Researcher: The target is the multimeric flavodoxin WrbA from Clostridium, or possibly one domain of it: MKILLICDKDKRTIPSEVLKKDLLEFFSYKNFETKVIEAGRNSFKHCIGCFSCWIKTPGKCVLKDSMSEVNKSYINSDIVIYLTPIIFGQYSANIKTIIDRAQPYCLPFFKVINGVIKHPLRYEKNPKEIIVAYGDDVTKEEKSTFQDLIDNHGRNYRDVFYSLKIEDNKKILDDLKKII

The starting binder is this nanobody: QVQLQESGGGLVQAGGSLRLSCAASGGSFSNFVAGWFRQAPGKEREFVAASTSSGGTTYYADSVRGRFTISRDNAKNTVYLEMNSLKPEDTAVYYCAAVRTRSSSDDEDGYKTFWGQGTQVTVSS

Folding the sequences together gives this model.
């Protein structure tokens, strides 16, 4: 089992750090091959929207930074977990940068899939994606907005979990152990 | 409402040690997971360590594992951070933080972290 855990380096909470460490301990106990990527403010260049990864250099971004290694880790993983804060109902900027740089995974045409217009995936085999969202003082409206984002955006999503208080973590861990 | 007050910060040479204290009033640490964060100038707040309400489980950032020890004395309503083998990169304002182990059903949205005022730690080369 190959697991990629993508974390926000800057915005952290006690519940999210406790959950992160408990997850890593569980993966270690199971002898899973685990990679952790800490996304910081300047870790990766932003996507410039050039679409070269679809046409000129298929499957490769023209920007030269460590994001190419992240994309390689992503496609070689069985499970990818995004541990992201909720910022005004959205991903953090740090996590959003990684998500935006996912254009090399897509083919340059559209299909209707389950009534939604989507880009087909470039690779036949793709990791299962899991979102663990956290934050201080997250309102009902912010949580609802984030859920709408996930319902309409992701490919291969299985589950979204919310770590908004420490007592959420036990159920999240139990549920994750069932689906991993 | 619980209030947190840090103490024990100061100037220390690289390789030295400090002990930070966080005293709680208006509530008992036995009802909280408590921890420490730090923030260097121009940087985002960074997790350092946390301790469960009983003290039975502790959590550390990789950058401090083996050098820092979190502990608590619930009878004194105090949480400690023992910092050894200090490095210049440990220079920051250190904040005590706490979250409830159980929350009221009336407060289902927006979860609260209680923060102290911070104490400066400066490690000279």

Where does it sit?

Modeller: Numbering each chain sequentially, its framework, CDR1 and CDR2 cover the target's stretch from Asp10 to Asp22. CDR3 reaches the target's Asp136, Asp137 and Leu164 to Glu167, while the binder's Val33 and Val99 meet target Ile14 and Ile166. All structures and binding changes here are computational predictions, not observations.

Researcher: The first trial combines Ala97Lys and Ser103Gly in CDR3. Ala97 grazes target Ile14, and Ser103 hydrogen-bonds to target Glu167 through both backbone and side chain. What happens?

Modeller: The pair is strongly disfavored by the calculation, and no reliable pose emerges. Lysine may crowd a hydrophobic spot, and glycine may loosen the loop, but their effects cannot be separated.

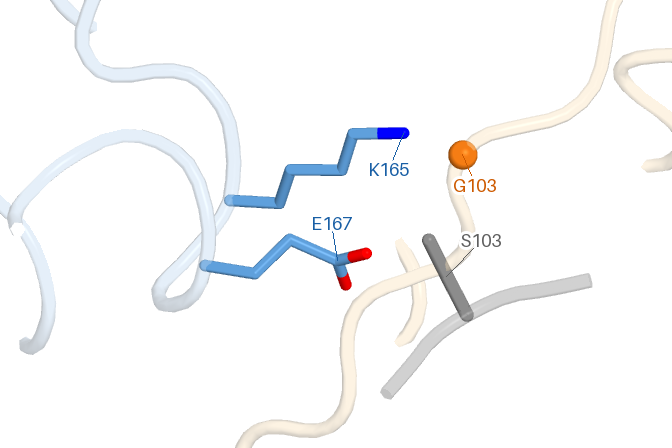
Ser103Gly overlaid on the earlier pose, with the old residue gray, the new one orange, and target Lys165 and Glu167 blue. In every panel, a dashed line is a polar contact in that particular model; only those that persist from model to model count as bonds in the text.

Researcher: What about Ser103Glu alone, replacing that same partner of target Glu167?

Modeller: It is far less likely to bind, by the model. There is no dependable placement, plausibly because the new carboxylate repels Glu167.

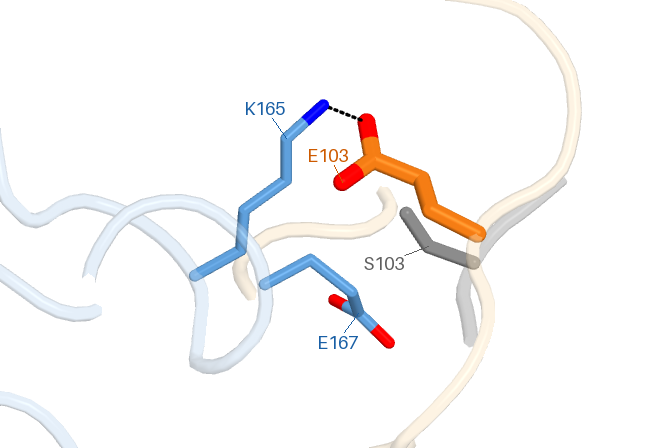
Ser103Glu with target Lys165 and Glu167.

Researcher: Next are Arg100Lys and Tyr111Trp in CDR3. Arg100 brushes target Ile166. Tyr111 rests against target Leu164 and Lys165 and pairs its backbone with that of Asp137.

Modeller: The modelled interface deteriorates. Lys100 keeps the faint contact, but Trp111 retains only the packing on Lys165. The larger ring may pull the loop's backbone out of register.

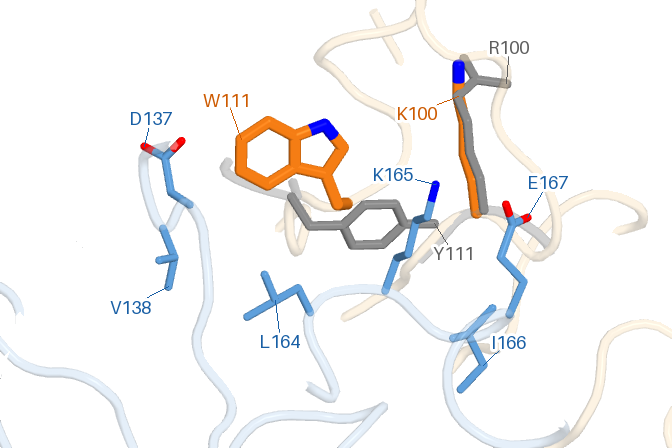
Tyr111Trp and Arg100Lys with target Asp137, Val138 and Leu164 to Glu167.

Researcher: And Tyr111Trp with Tyr59Asn? In CDR2, Tyr59 lies against target Val18 and Lys21 and hydrogen-bonds to Asp22.

Modeller: That is predicted to be strongly deleterious, with no credible pose. Since this pair fares worse than the previous one, losing the ring that covers the target's helix probably adds to the damage.

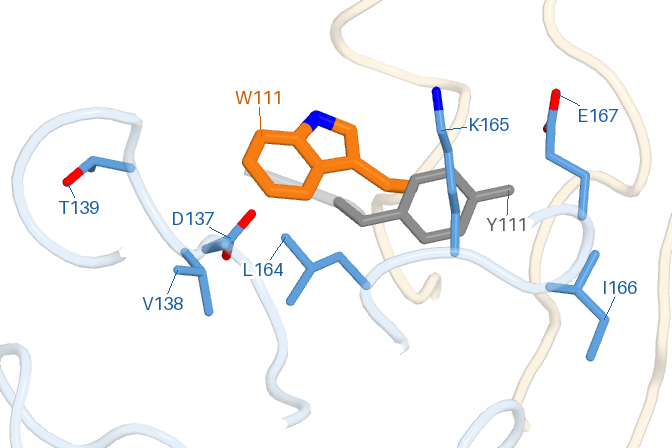
Tyr111Trp overlaid on the earlier pose, with target Asp137 to Thr139 and Leu164 to Glu167.

Researcher: Suppose Tyr111Phe comes with Val33Ile, at the CDR1 valine touching target Ile14 and Ile166?

Modeller: The calculation strongly disfavors them and cannot place the binder with confidence. An extra carbon may overfill the space at position 33, or the tyrosine's hydroxyl may matter in a way its contacts do not reveal.

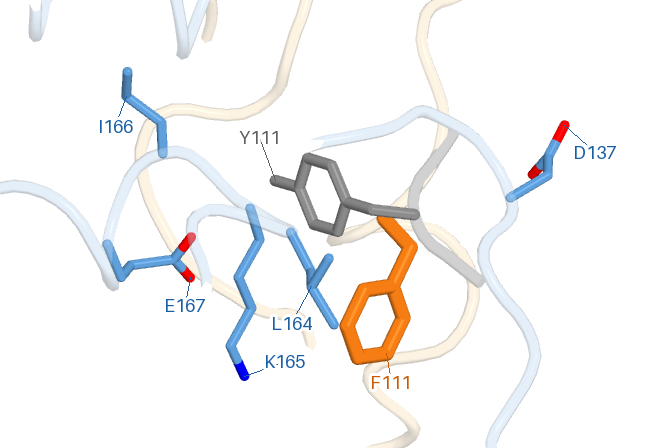
Tyr111Phe with target Asp137 and Leu164 to Glu167.

Researcher: How do Glu108Arg and Thr113Ile fare in CDR3? Glu108 has no persistent target contact, while Thr113 hydrogen-bonds to target Asp136.

Modeller: Binding becomes much less likely, by the model, and the pose is unresolved. Isoleucine lacks the hydroxyl that suits Asp136, though the charge reversal could also contribute.

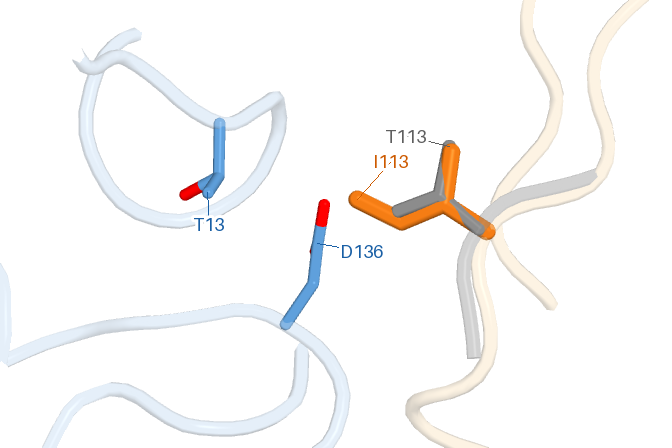
Thr113Ile overlaid on the earlier pose, with target Thr13 and Asp136.

Researcher: What does Ser103Pro do, at the serine bonded to target Glu167?

Modeller: It is predicted to be highly deleterious, so the starting design remains the reference. No trustworthy pose appears. Proline has neither a backbone NH nor a hydroxyl, and may also distort the loop.

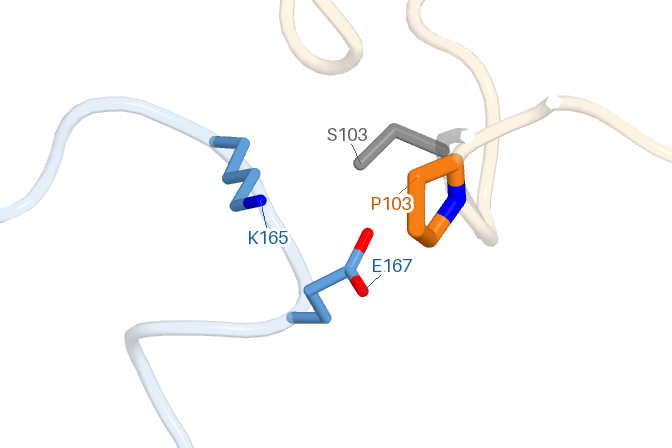
Ser103Pro overlaid on the earlier pose, with target Lys165 and Glu167.

Researcher: Next are Arg102Leu and Tyr111Ser in CDR3. Arg102 skims target Glu167, and Tyr111 meets target Asp137, Leu164 and Lys165.

Modeller: The modelled interface improves, and both substitutions enter the reference. Leu102 still only skims Glu167. Ser111 keeps the Asp137 backbone bond and Lys165 packing, and now bonds to the backbone of Leu164 through both its own backbone and its hydroxyl. The binder's Val99 gains packing on target Pro15, and its Lys112 on target Asp137, although Ser103 loses its side-chain bond to Glu167. A small residue at 111 may let the backbones approach, but the credit belongs to the pair.

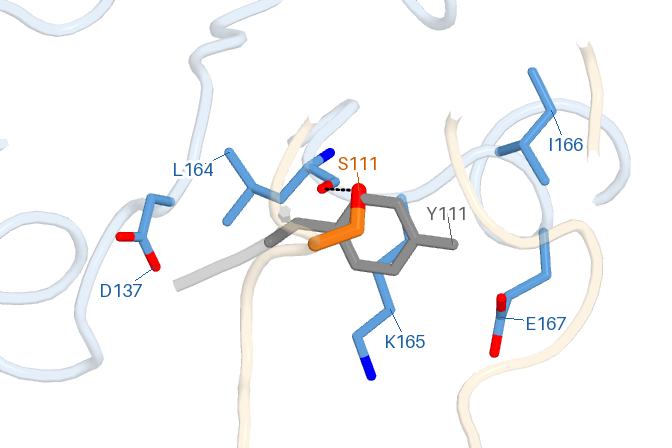
Tyr111Ser with target Asp137 and Leu164 to Glu167.

Researcher: On that reference, what about Val33Ala, where CDR1 meets target Ile14 and Ile166?

Modeller: It is strongly disfavored by the calculation. Ala33 scarcely reaches Ile14. The binder's Thr101 picks up Ile166, while its Lys112 leaves target Asp137. Alanine seems too small to fill this hydrophobic patch.

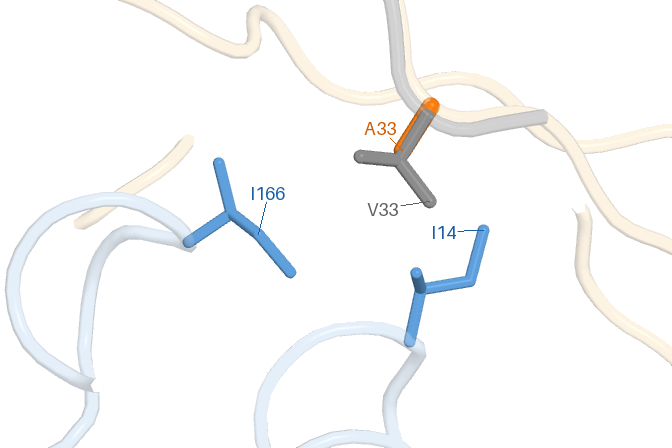
Val33Ala with target Ile14 and Ile166.

Researcher: And Gly110Leu? This CDR3 glycine shares a backbone hydrogen bond with target Val138.

Modeller: The variant is less likely to bind, by the model. That bond disappears and Leu110 only brushes target Lys165. The binder's Ser111 also loses its Lys165 packing and its backbone pairing with target Leu164. The loop may need glycine's flexibility here.

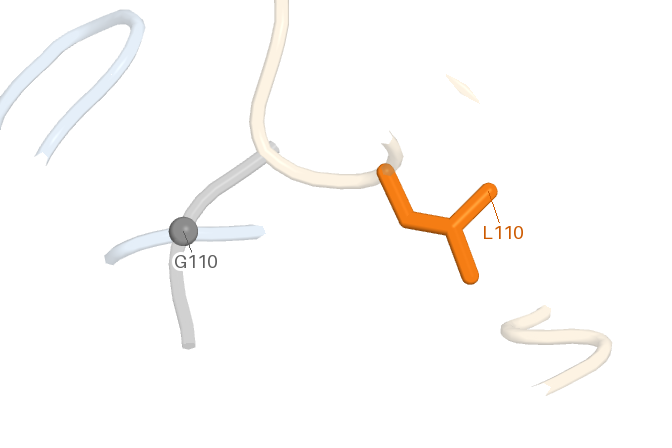
Gly110Leu, with the old binder overlaid on the new pose.

Researcher: Consider Ser111Thr with Lys112Arg. Ser111 bonds to target Asp137 and Leu164 and touches Lys165, and Lys112 leans on Asp137.

Modeller: The modelled interface deteriorates sharply. Arg112 still leans on Asp137. Thr111 touches Leu164 and Lys165 and offers its hydroxyl to the Asp137 backbone, but its backbone pairings are gone. So are the backbone bonds from the binder's Gly110 and Thr113 to target Val138 and Asp136. Threonine's branch may shift the whole segment, though arginine could share the blame.

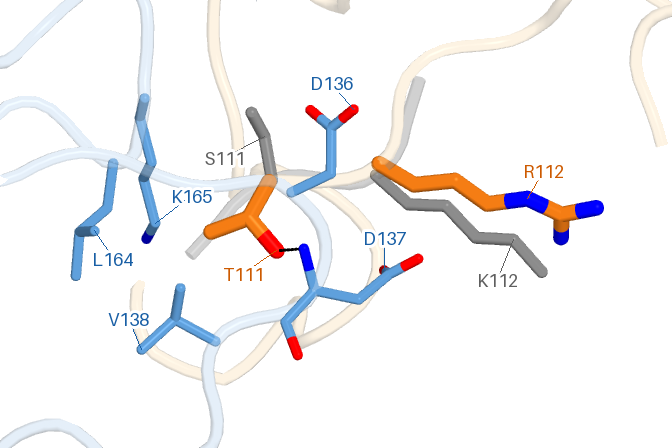
Ser111Thr and Lys112Arg with target Asp136 to Val138, Leu164 and Lys165.

Researcher: What of Ala34Asn in CDR1, where alanine lightly touches target Ile14?

Modeller: It is predicted to be deleterious. The light touch persists, but the binder's Gly110 and Ser111 lose their backbone pairings with the target. Local contacts do not explain this; a larger residue might disturb the packing that supports CDR3.

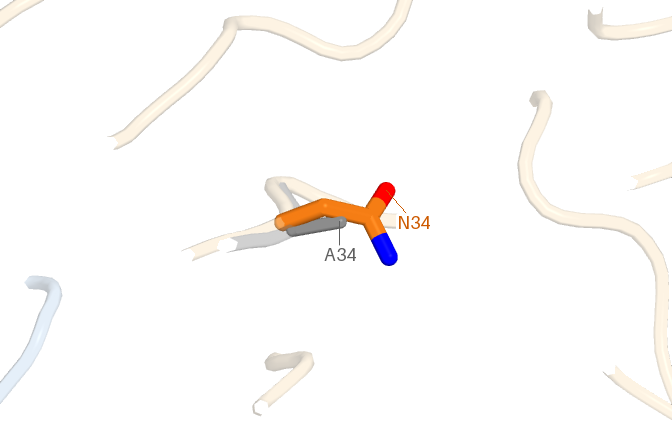
Close-up of the binder's Ala34Asn.

Researcher: Next is Asp109Ile in CDR3. The aspartate has only glancing contacts with target Val138, Lys140 and Lys165.

Modeller: This is favored by the calculation and joins the reference. Ile109 nestles against target Lys140 and Lys143, probably using the hydrocarbon stems of those lysines. The binder's Glu44 gains packing on target Lys9, its Tyr60 backbone bonds to target Lys21, and its Ser103 bonds to target Lys165. The Gly110 bond to target Val138 is lost, so that bond appears dispensable.

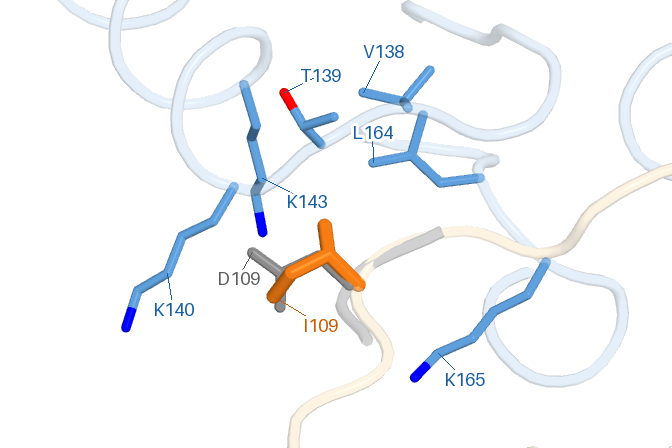
Asp109Ile with target Val138 to Lys140, Lys143, Leu164 and Lys165.

Researcher: How about Ser28Ala in CDR1 with Thr52Val in CDR2? Neither original residue consistently touches the target.

Modeller: They are predicted to be roughly neutral, and the reference is unchanged. Neither replacement makes a lasting contact, which likely explains it.

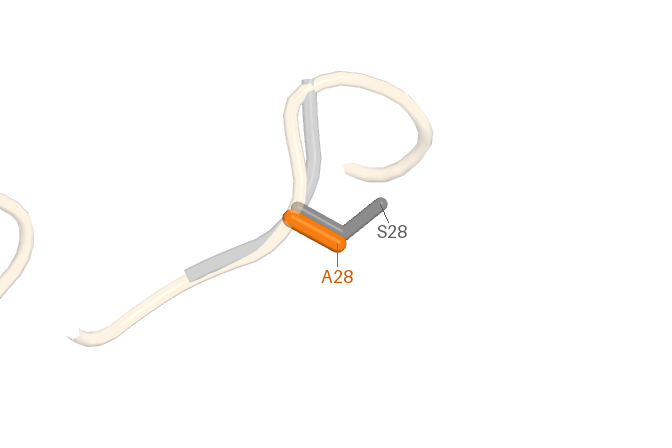
Close-up of the binder's Ser28Ala.

Researcher: And Ile109Trp with Ser111Lys? Ile109 sits against target Lys140 and Lys143, and Ser111 engages target Asp137, Leu164 and Lys165.

Modeller: The calculation heavily disfavors the pair and finds no convincing pose. Both side chains are much larger, and the new lysine would bring positive charge near Lys165, so crowding or repulsion may be responsible.

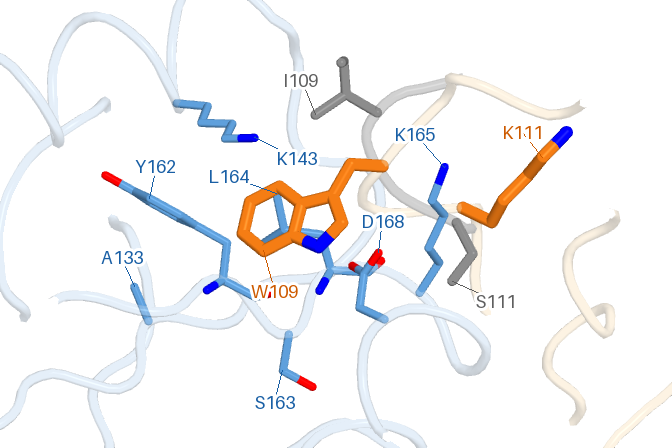
Ile109Trp and Ser111Lys overlaid on the earlier pose, with target residues including Lys143, Leu164 and Lys165.

Researcher: Which design is best overall?

Modeller: The one carrying Arg102Leu, Asp109Ile and Tyr111Ser. It is far more likely to bind than the start, by the model, and its interface is confidently predicted. Its sequence is: QVQLQESGGGLVQAGGSLRLSCAASGGSFSNFVAGWFRQAPGKEREFVAASTSSGGTTYYADSVRGRFTISRDNAKNTVYLEMNSLKPEDTAVYYCAAVRTLSSSDDEIGSKTFWGQGTQVTVSS

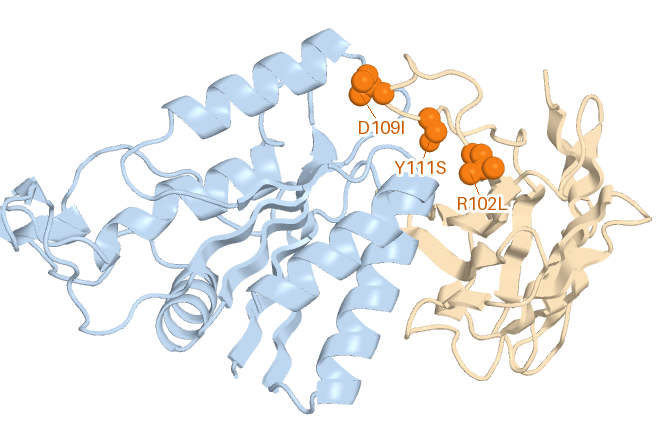
The final complex, with the target pale blue, the binder pale orange, and the side chains that differ from the start as orange spheres.

Researcher: So what does this target want from a binder?

Modeller: The predictions favor hydrophobic cover for target Ile14, Pro15 and Ile166, supplied by the binder's Val33, Phe37 and Val99. Along the target's helix from Glu17 to Asp22, the best design keeps the binder's aromatic Phe47 and Tyr59, with Asp62 forming a salt bridge to target Lys21.

In CDR3, they favor small hydroxyl-bearing residues that also bond through their backbones: Ser103 by target Glu167, Ser111 by target Asp137 and Leu164, and Thr113 by target Asp136. The evidence for positions 59, 111 and 113 comes only from paired substitutions. Glycine is preferred to leucine at 110, and isoleucine to aspartate at 109, even though that position faces target lysines.

They argue against shrinking the binder's Val33, putting asparagine at 34, placing an acid or proline at 103, or adding bulk at 110 and 111, where the loop lies close against the target's backbone.